The target is the polyketide-8 synthase acyl carrier protein from Myxococcota: MSAQSQVLNELLTLAAERFRKERSELDEAADMFDALDIDSMQALSLLSALEEKFGVEIPDYEVQDVRTFAELADVVASRI

The starting binder is a nanobody, numbered sequentially along its chain: QVQLQESGGGLVQAGGSLRLSCAASGSLSRRAVMGWYRQAPGKQREFVAISSSEGTEYAGSVKGRFTISRDNAKNTVYLQMNSLEPEDTAVYYCNVLQGFTHYWGQGTQVTVSA

Folding the sequences together gives this model.
């Protein structure tokens, strides 16, 4: 399993659990702020959880244009 | 993209009040986090107040004296500054966090004379 696929799977699982969404309804290409109905502080909390799970640190400038789950997973995976 | 225009700064005597405004243009989500930061001469920019979907938060040094509010219909955030003191002198910056992107205003000068 690729690093990106591992991160994406964990991200979707974590997002569904944290924000009480159906895992099956989360499309990797969707805008996660809209799909989860969350603000930026809630999204940063989700990113922090991924950083802890995968043991990485992501500089702010690497995520500033990220909107979709797939995009966030790509950034995190690049640091594994 | 989001562009920010601050207004309301100026010169005021200690004990006085000012109200800062920041109008955001462009496609601003109601989920955007809007806030105020300030930078005094020779110091680093510091947090003042934010308004998010979960409520408001203030720096300890301004709590009880400053009030952040927002009008989502106008895409505008306000900072009511009461009981101003010389140590509040700074350039005040509006900030919007939308997605993972910070947008900054150009700043408005607030000067509090003794």
């Amino acid at each position: 399993m690729s690093a990106q696929s591992q991160v994406l799977n964990e991200l979707l699982t974590l997002a569904a659990e944290r924000f009480r969404k159906e895992r099956s309804e989360l499309d990797e290409a969707a805008d996660m702020f809209d799909a989860l109905d969350i603000d930026s502080m809630q999204a940063l909390s989700l990113l922090s959880a991924l950083e802890e799970k995968f043991g990485v640190e992501i500089p702010d400038y690497e995520v500033q244009d990220v909107r979709t789950f797939a995009e966030l997973a790509d950034v995190v995976a690049s640091r594994i | 993209q989001v562009q920010l225009q601050e207004s309301g700064g100026g010169l005021v005597q200690a004990g006085g009040s000012l109200r800062l405004s920041c109008a955001a243009s462009g496609s601003l989500s109601r989920r955007a986090v809007m806030g105020w930061y300030r930078q005094a001469p020779g110091k680093q920019r510091e947090f003042v107040a934010i308004s998010s979907s979960e409520g408001t938060e203030y720096a300890g040094s301004v709590k009880g004296r400053f009030t952040i509010s927002r009008d989502n219909a106008k895409n505008t955030v306000y900072l009511q500054m009461n009981s101003l003191e010389p140590e509040d002198t700074a350039v005040y910056y509006c900030n919007v966090l939308q997605g993972f992107t910070h947008y900054w205003g150009q700043g408005t000068q607030v000067t509090v004379s003794a």

The target site combines hydrophobic helix residues, including Phe33, Met41, Leu44 and Val63, with polar ones such as Asp34, Ser40 and Asp60. Its loops contribute Asp37, Asp39, Gln64 and Arg67. The nanobody meets this surface with its three binding loops, CDR1, CDR2 and CDR3.

Nothing here is measured; all structures and outcomes are predicted. Each round mutates the template, meaning the best design so far.

## Round 1

Q: What would you expect p.Ser52Gly with p.Gln98Asn to do to binding strength, if anything?

A: Probably strengthen it, the prediction says, and both mutations enter the template. Position 52 in CDR2 still only grazes target Asp39, as position 98 in CDR3 does target Ser40. Elsewhere, binder Arg31 gains hydrogen bonds to the backbone of target Phe33 and Ser40, while CDR3 loses contacts with target Gln64. The benefit may therefore be indirect.

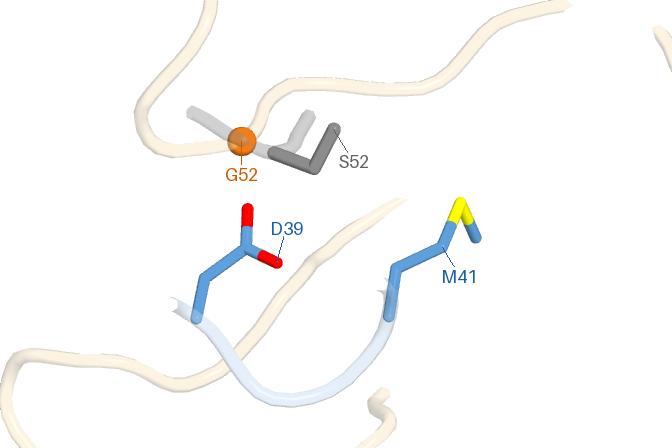
Position 52 in p.Ser52Gly, with the old side chain gray, the new residue orange, and target Asp39 and Met41 blue. In every panel, a dashed line is a polar contact in that particular model; the text counts only contacts that most of the models share.

## Round 2

Q: Can you predict the effect of p.Phe100Asn on complex formation?

A: It is predicted to be strongly disfavoured, so the template stays. In CDR3, Phe100 rests against target Met32, Phe33, Ala43, Leu44, Leu47, Val63 and Val66. With asparagine, no reliable binding arrangement emerges. A small polar amide presumably cannot fill this hydrophobic pocket.

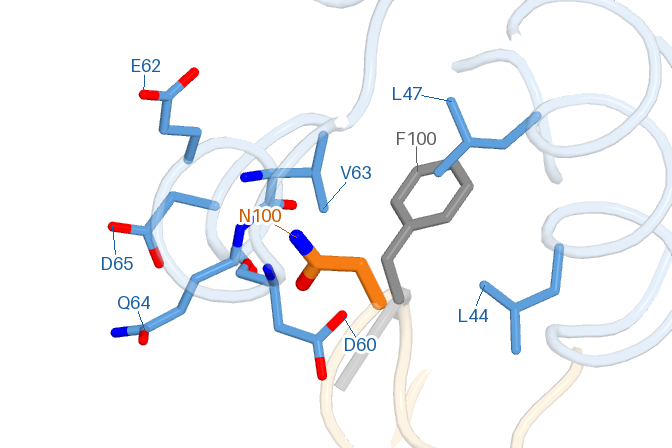
The p.Phe100Asn variant laid onto the template's pose, near target Leu44, Leu47 and Val63.

## Round 3

Q: Would p.Arg31Phe with p.Val33Met make a stronger or a weaker candidate?

A: Weaker, it seems from the prediction, and neither is kept. In CDR1, Arg31 forms salt bridges with target Asp34 and Asp37, which uncharged phenylalanine cannot replace. Met33 adds contact with target Ser40, but binder Ile50 and Leu97 lose their packing against target Met41. Either mutation could be responsible.

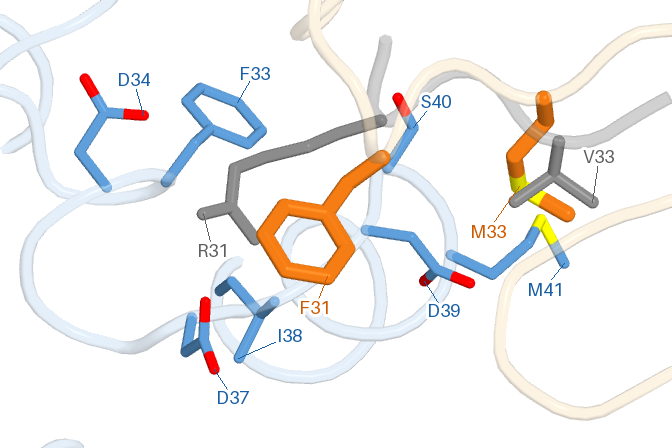
Mutations p.Arg31Phe and p.Val33Met, with target Asp34, Asp37 and Met41.

## Round 4

Q: Is it true that p.Leu97Lys with p.Phe100Ala would leave binding unaffected?

A: No, predicted binding drops sharply, and the template stands. Leu97 in CDR3 normally lies against target Ser40, Met41 and Leu44, but this variant cannot be placed with confidence. Adding charge beside hydrophobic residues and removing the pocket-filling ring are both plausible causes.

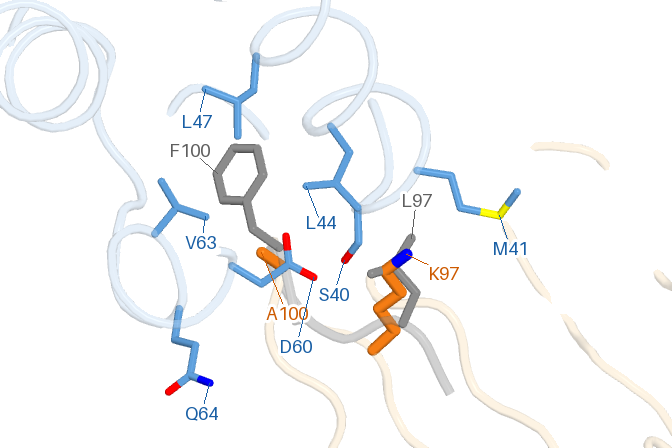
Mutations p.Leu97Lys and p.Phe100Ala, with target Met41, Leu44 and Val63.

## Round 5

Q: Does p.Glu54Asn with p.Phe100Ile reduce binding?

A: Yes, it greatly reduces predicted binding, so both are discarded. The template's Glu54, in CDR2, hydrogen-bonds to target Gln42, whereas the variant's contacts are too uncertain to read. Isoleucine is hydrophobic but may lack the ring's reach and flat shape, although its effect is not isolated here.

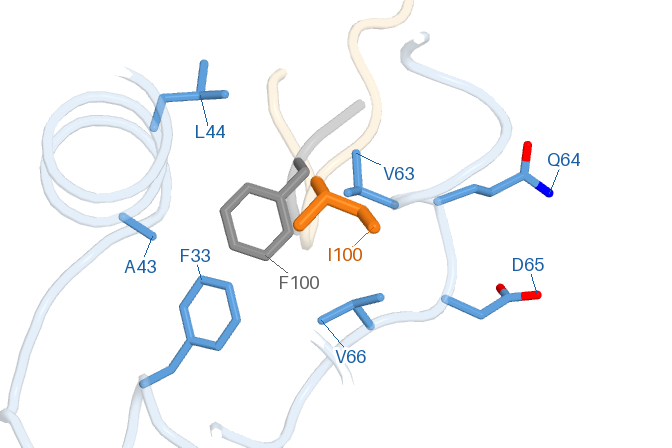
Mutation p.Phe100Ile laid onto the template's pose, near target Phe33, Ala43 and Val63.

## Round 6

Q: What, if anything, would you expect p.Asn98Gln with p.Gly99Ala to do to binding?

A: Probably weaken it, by the prediction, so the template is unchanged. Position 98 still brushes target Ser40, and position 99 keeps its backbone hydrogen bond to that residue. The contacts do not explain the decline.

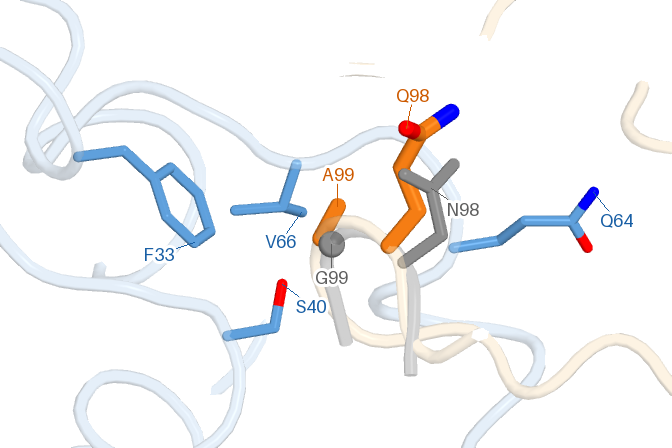
Mutations p.Asn98Gln and p.Gly99Ala, with target Phe33, Ser40 and Gln64.

## Round 7

Q: How do you predict p.Glu54Gly with p.Gly99Gln affects complex formation?

A: It is predicted to be favoured, and both mutations join the template. Gly54 gives up the hydrogen bond to target Gln42. Gln99 keeps the backbone bond to target Ser40, while its new side chain meets target Phe33 and hydrogen-bonds to target Arg67 and the Gln64 backbone. An amide that both donates and accepts hydrogen bonds plausibly suits this loop, though Gly54 may also contribute.

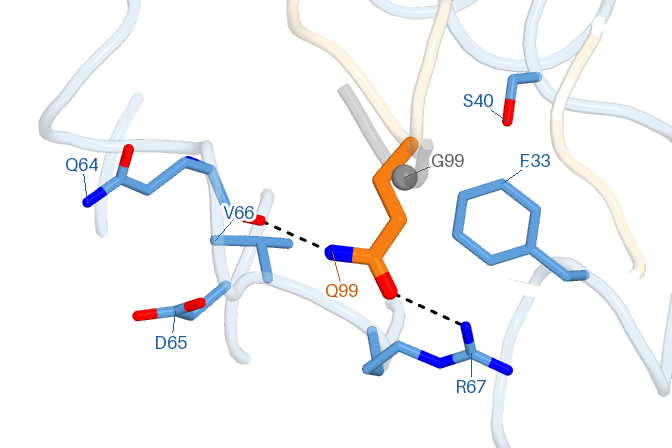
Mutation p.Gly99Gln, with target Phe33, Ser40, Gln64 and Arg67.

## Round 8

Q: Is the variant with p.Arg30Ser and p.Thr101Arg a stronger or a weaker candidate?

A: Stronger, as modelled, and it becomes the template. In CDR1, position 30 loses its salt bridge with target Asp34 and makes no lasting contact. In CDR3, Thr101 hardly reaches target Asp60 and Gln64, whereas Arg101 forms a salt bridge with the first and a hydrogen bond with the second. Closer contact there may help, but the two mutations cannot be separated.

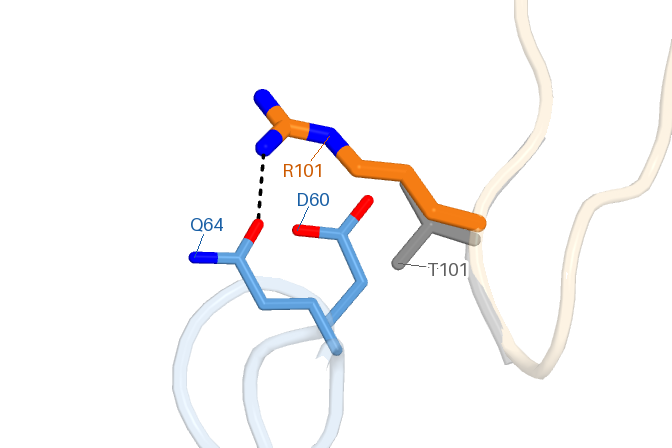
Mutation p.Thr101Arg, with target Asp60 and Gln64.

## Round 9

Q: Would p.Ser29Met with p.Arg31Tyr leave binding unaffected?

A: No, binding is predicted to drop, and neither is kept. Met29 in CDR1 gains packing against target Phe33 and Arg67, while binder Gln99 loses its bond to that arginine. Tyr31 hydrogen-bonds to target Asp34 but forfeits the salt bridges, which may outweigh the added packing.

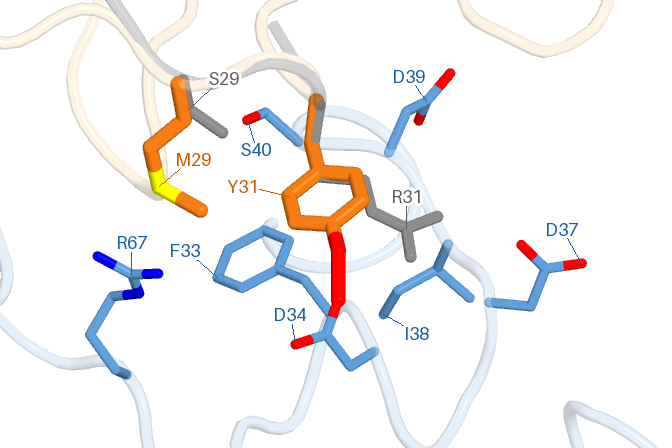
Mutations p.Ser29Met and p.Arg31Tyr, with target Phe33, Asp34, Asp37 and Arg67.

## Round 10

Q: Does p.Arg31Thr with p.Phe100His reduce binding?

A: Yes, predicted binding falls steeply, so the template stays. No dependable model of the complex results. Threonine lacks the charge that pairs with the target's aspartates, and histidine offers its hydrophobic pocket a smaller, more polar ring. Both could hurt.

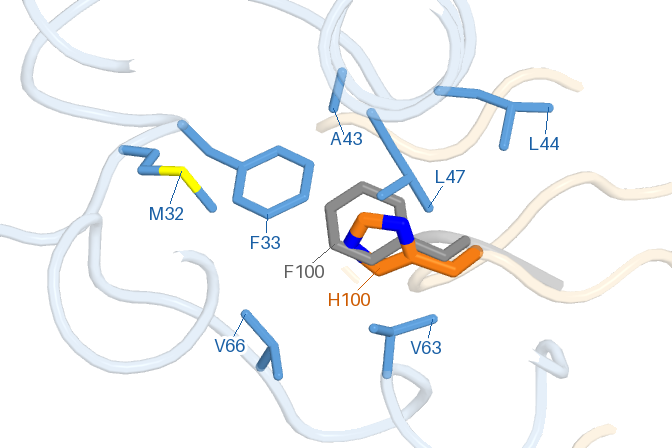
Mutation p.Phe100His laid onto the template's pose, among target Met32, Phe33, Leu47 and Val66.

## Round 11

Q: What would you expect p.Arg31Trp with p.Gln99Glu to do to binding strength?

A: It is expected to weaken greatly, and both are dropped. Trp31 lies against target Phe33, Ile38 and Asp39 but forms no salt bridges. Glu99 gains one with target Arg67, yet loses the bond to the target Gln64 backbone, since a carboxylate has no hydrogen to donate. Both mutations also make the binder more negative, which probably suits this acidic site poorly.

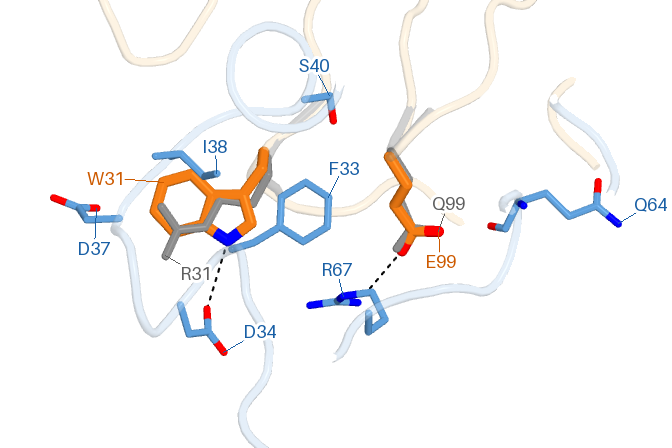
Mutations p.Arg31Trp and p.Gln99Glu, with target Asp34, Asp37, Gln64 and Arg67.

## Round 12

Q: What is your prediction for complex formation with p.Ile50Phe and p.Asn98Gly?

A: It is predicted to be disfavoured, and the template holds. Phe50 in CDR2 contacts target Met41 as isoleucine does, and position 98 remains peripheral. However, binder Ser53 loses a hydrogen bond to target Asp39, and binder Arg101 its salt bridge with target Asp60. Despite new contacts nearby, the loops may settle less favourably.

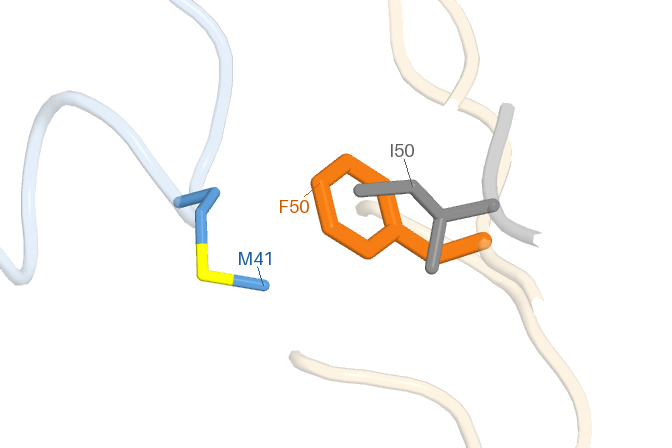
Mutation p.Ile50Phe beside target Met41.

## Round 13

Q: Would p.Gln99Ala give a stronger or a weaker candidate?

A: Much weaker, the prediction suggests, so Gln99 stays. Alanine retains contact with target Phe33 and the backbone bond to target Ser40, but loses the hydrogen bonds to target Gln64 and Arg67. Binder Arg101 also lets go of target Asp60. This lone mutation isolates the value of glutamine, which probably lies in its amide's bonds.

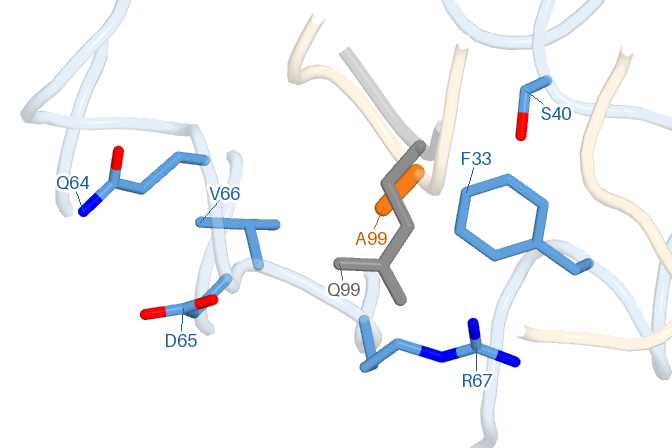
Mutation p.Gln99Ala, with target Phe33, Ser40, Gln64 and Arg67.

## Round 14

Q: Is it true that p.Arg31Tyr with p.Asn98Val makes no difference to binding?

A: No, computed binding drops heavily, and neither is carried forward. Tyr31 again sacrifices the salt bridges, and Val98 only skims target Ser40 and Gln64. Binder Leu97 also loses its backbone bond to target Ser40 and its contact with target Leu44. New bonds from binder Gly54 and Gln99 apparently fail to compensate.

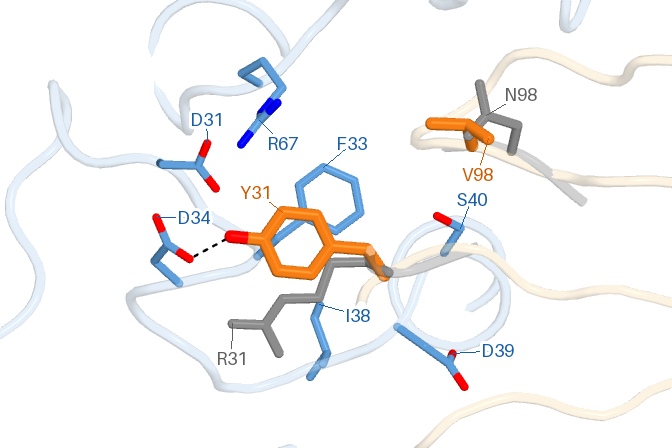
Mutations p.Arg31Tyr and p.Asn98Val, with target Phe33, Asp34, Asp39 and Ser40.

## Round 15

Q: Does p.Ala32Gln with p.Arg101His reduce binding?

A: Yes, it is predicted to, so the template remains. Position 32 in CDR1 scarcely meets target Ser40 either way, though binder Leu97 loses its backbone bond there. His101 touches target Asp60 but lacks arginine's salt bridge and its bond to target Gln64. Any of these losses might contribute.

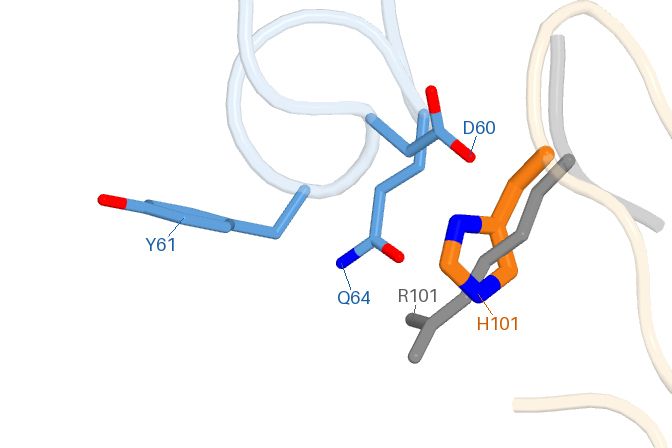
Mutation p.Arg101His, with target Asp60, Tyr61 and Gln64.

## Round 16

Q: What would you expect p.Arg101Val to do to binding, if anything?

A: Probably strengthen it, according to the prediction, and valine enters the template. Val101 replaces the salt bridge and hydrogen bond with simple packing against target Asp60 and Gln64. Charge is thus dispensable here, perhaps because a compact side chain costs less to immobilise and strip of water.

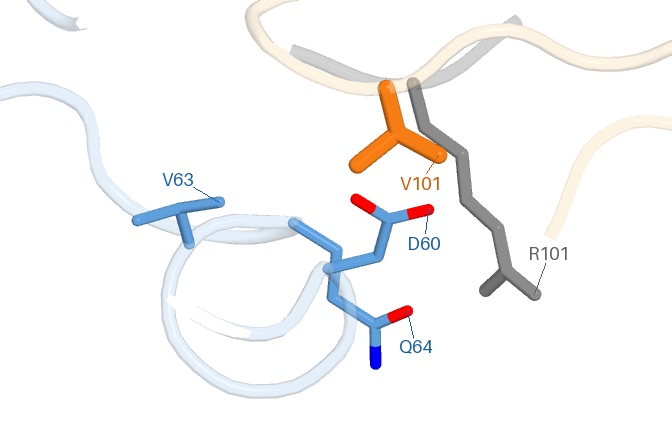
Mutation p.Arg101Val, with target Asp60, Val63 and Gln64.

## The resulting design

The best design comes from round 16: QVQLQESGGGLVQAGGSLRLSCAASGSLSSRAVMGWYRQAPGKQREFVAISGSGGTEYAGSVKGRFTISRDNAKNTVYLQMNSLEPEDTAVYYCNVLNQFVHYWGQGTQVTVSA

It carries p.Arg30Ser, p.Ser52Gly, p.Glu54Gly, p.Gln98Asn, p.Gly99Gln and p.Thr101Val. It is predicted to bind far better than the starting nanobody, with a confidently modelled interface.

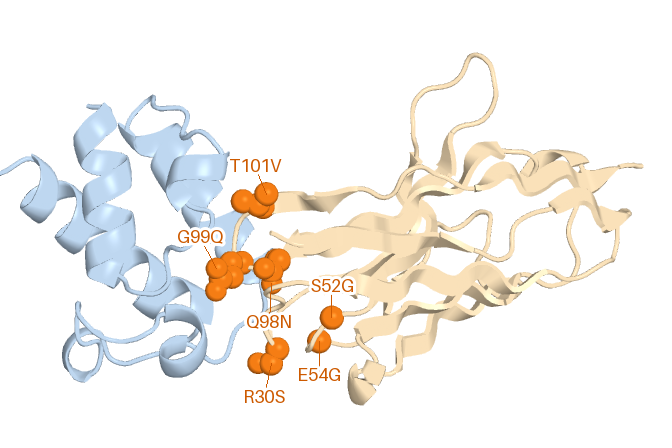
The final complex, with the target pale blue, the binder pale orange and side chains that differ from the start as orange spheres.

The predictions favour a binder built around Phe100 in the hydrophobic pocket, positively charged Arg31 against target Asp34 and Asp37, and the Gln99 amide bonding to target Arg67 and the Gln64 backbone. Single mutations support positions 99 and 100, while the case for Arg31 rests on paired ones. In support, hydrophobic binder residues Val33, Ile50 and Leu97 cover target Met41, binder Ser53 bonds to target Asp39, and the CDR1 and CDR3 backbones hold target Ser40. Compact valine fares best of the residues tried at 101.

The predictions argue against smaller or more polar residues at 100, uncharged replacements at 31, and alanine or glutamate at 99. They also discourage extra bulk or charge around target Met41, although those mutations never appear alone.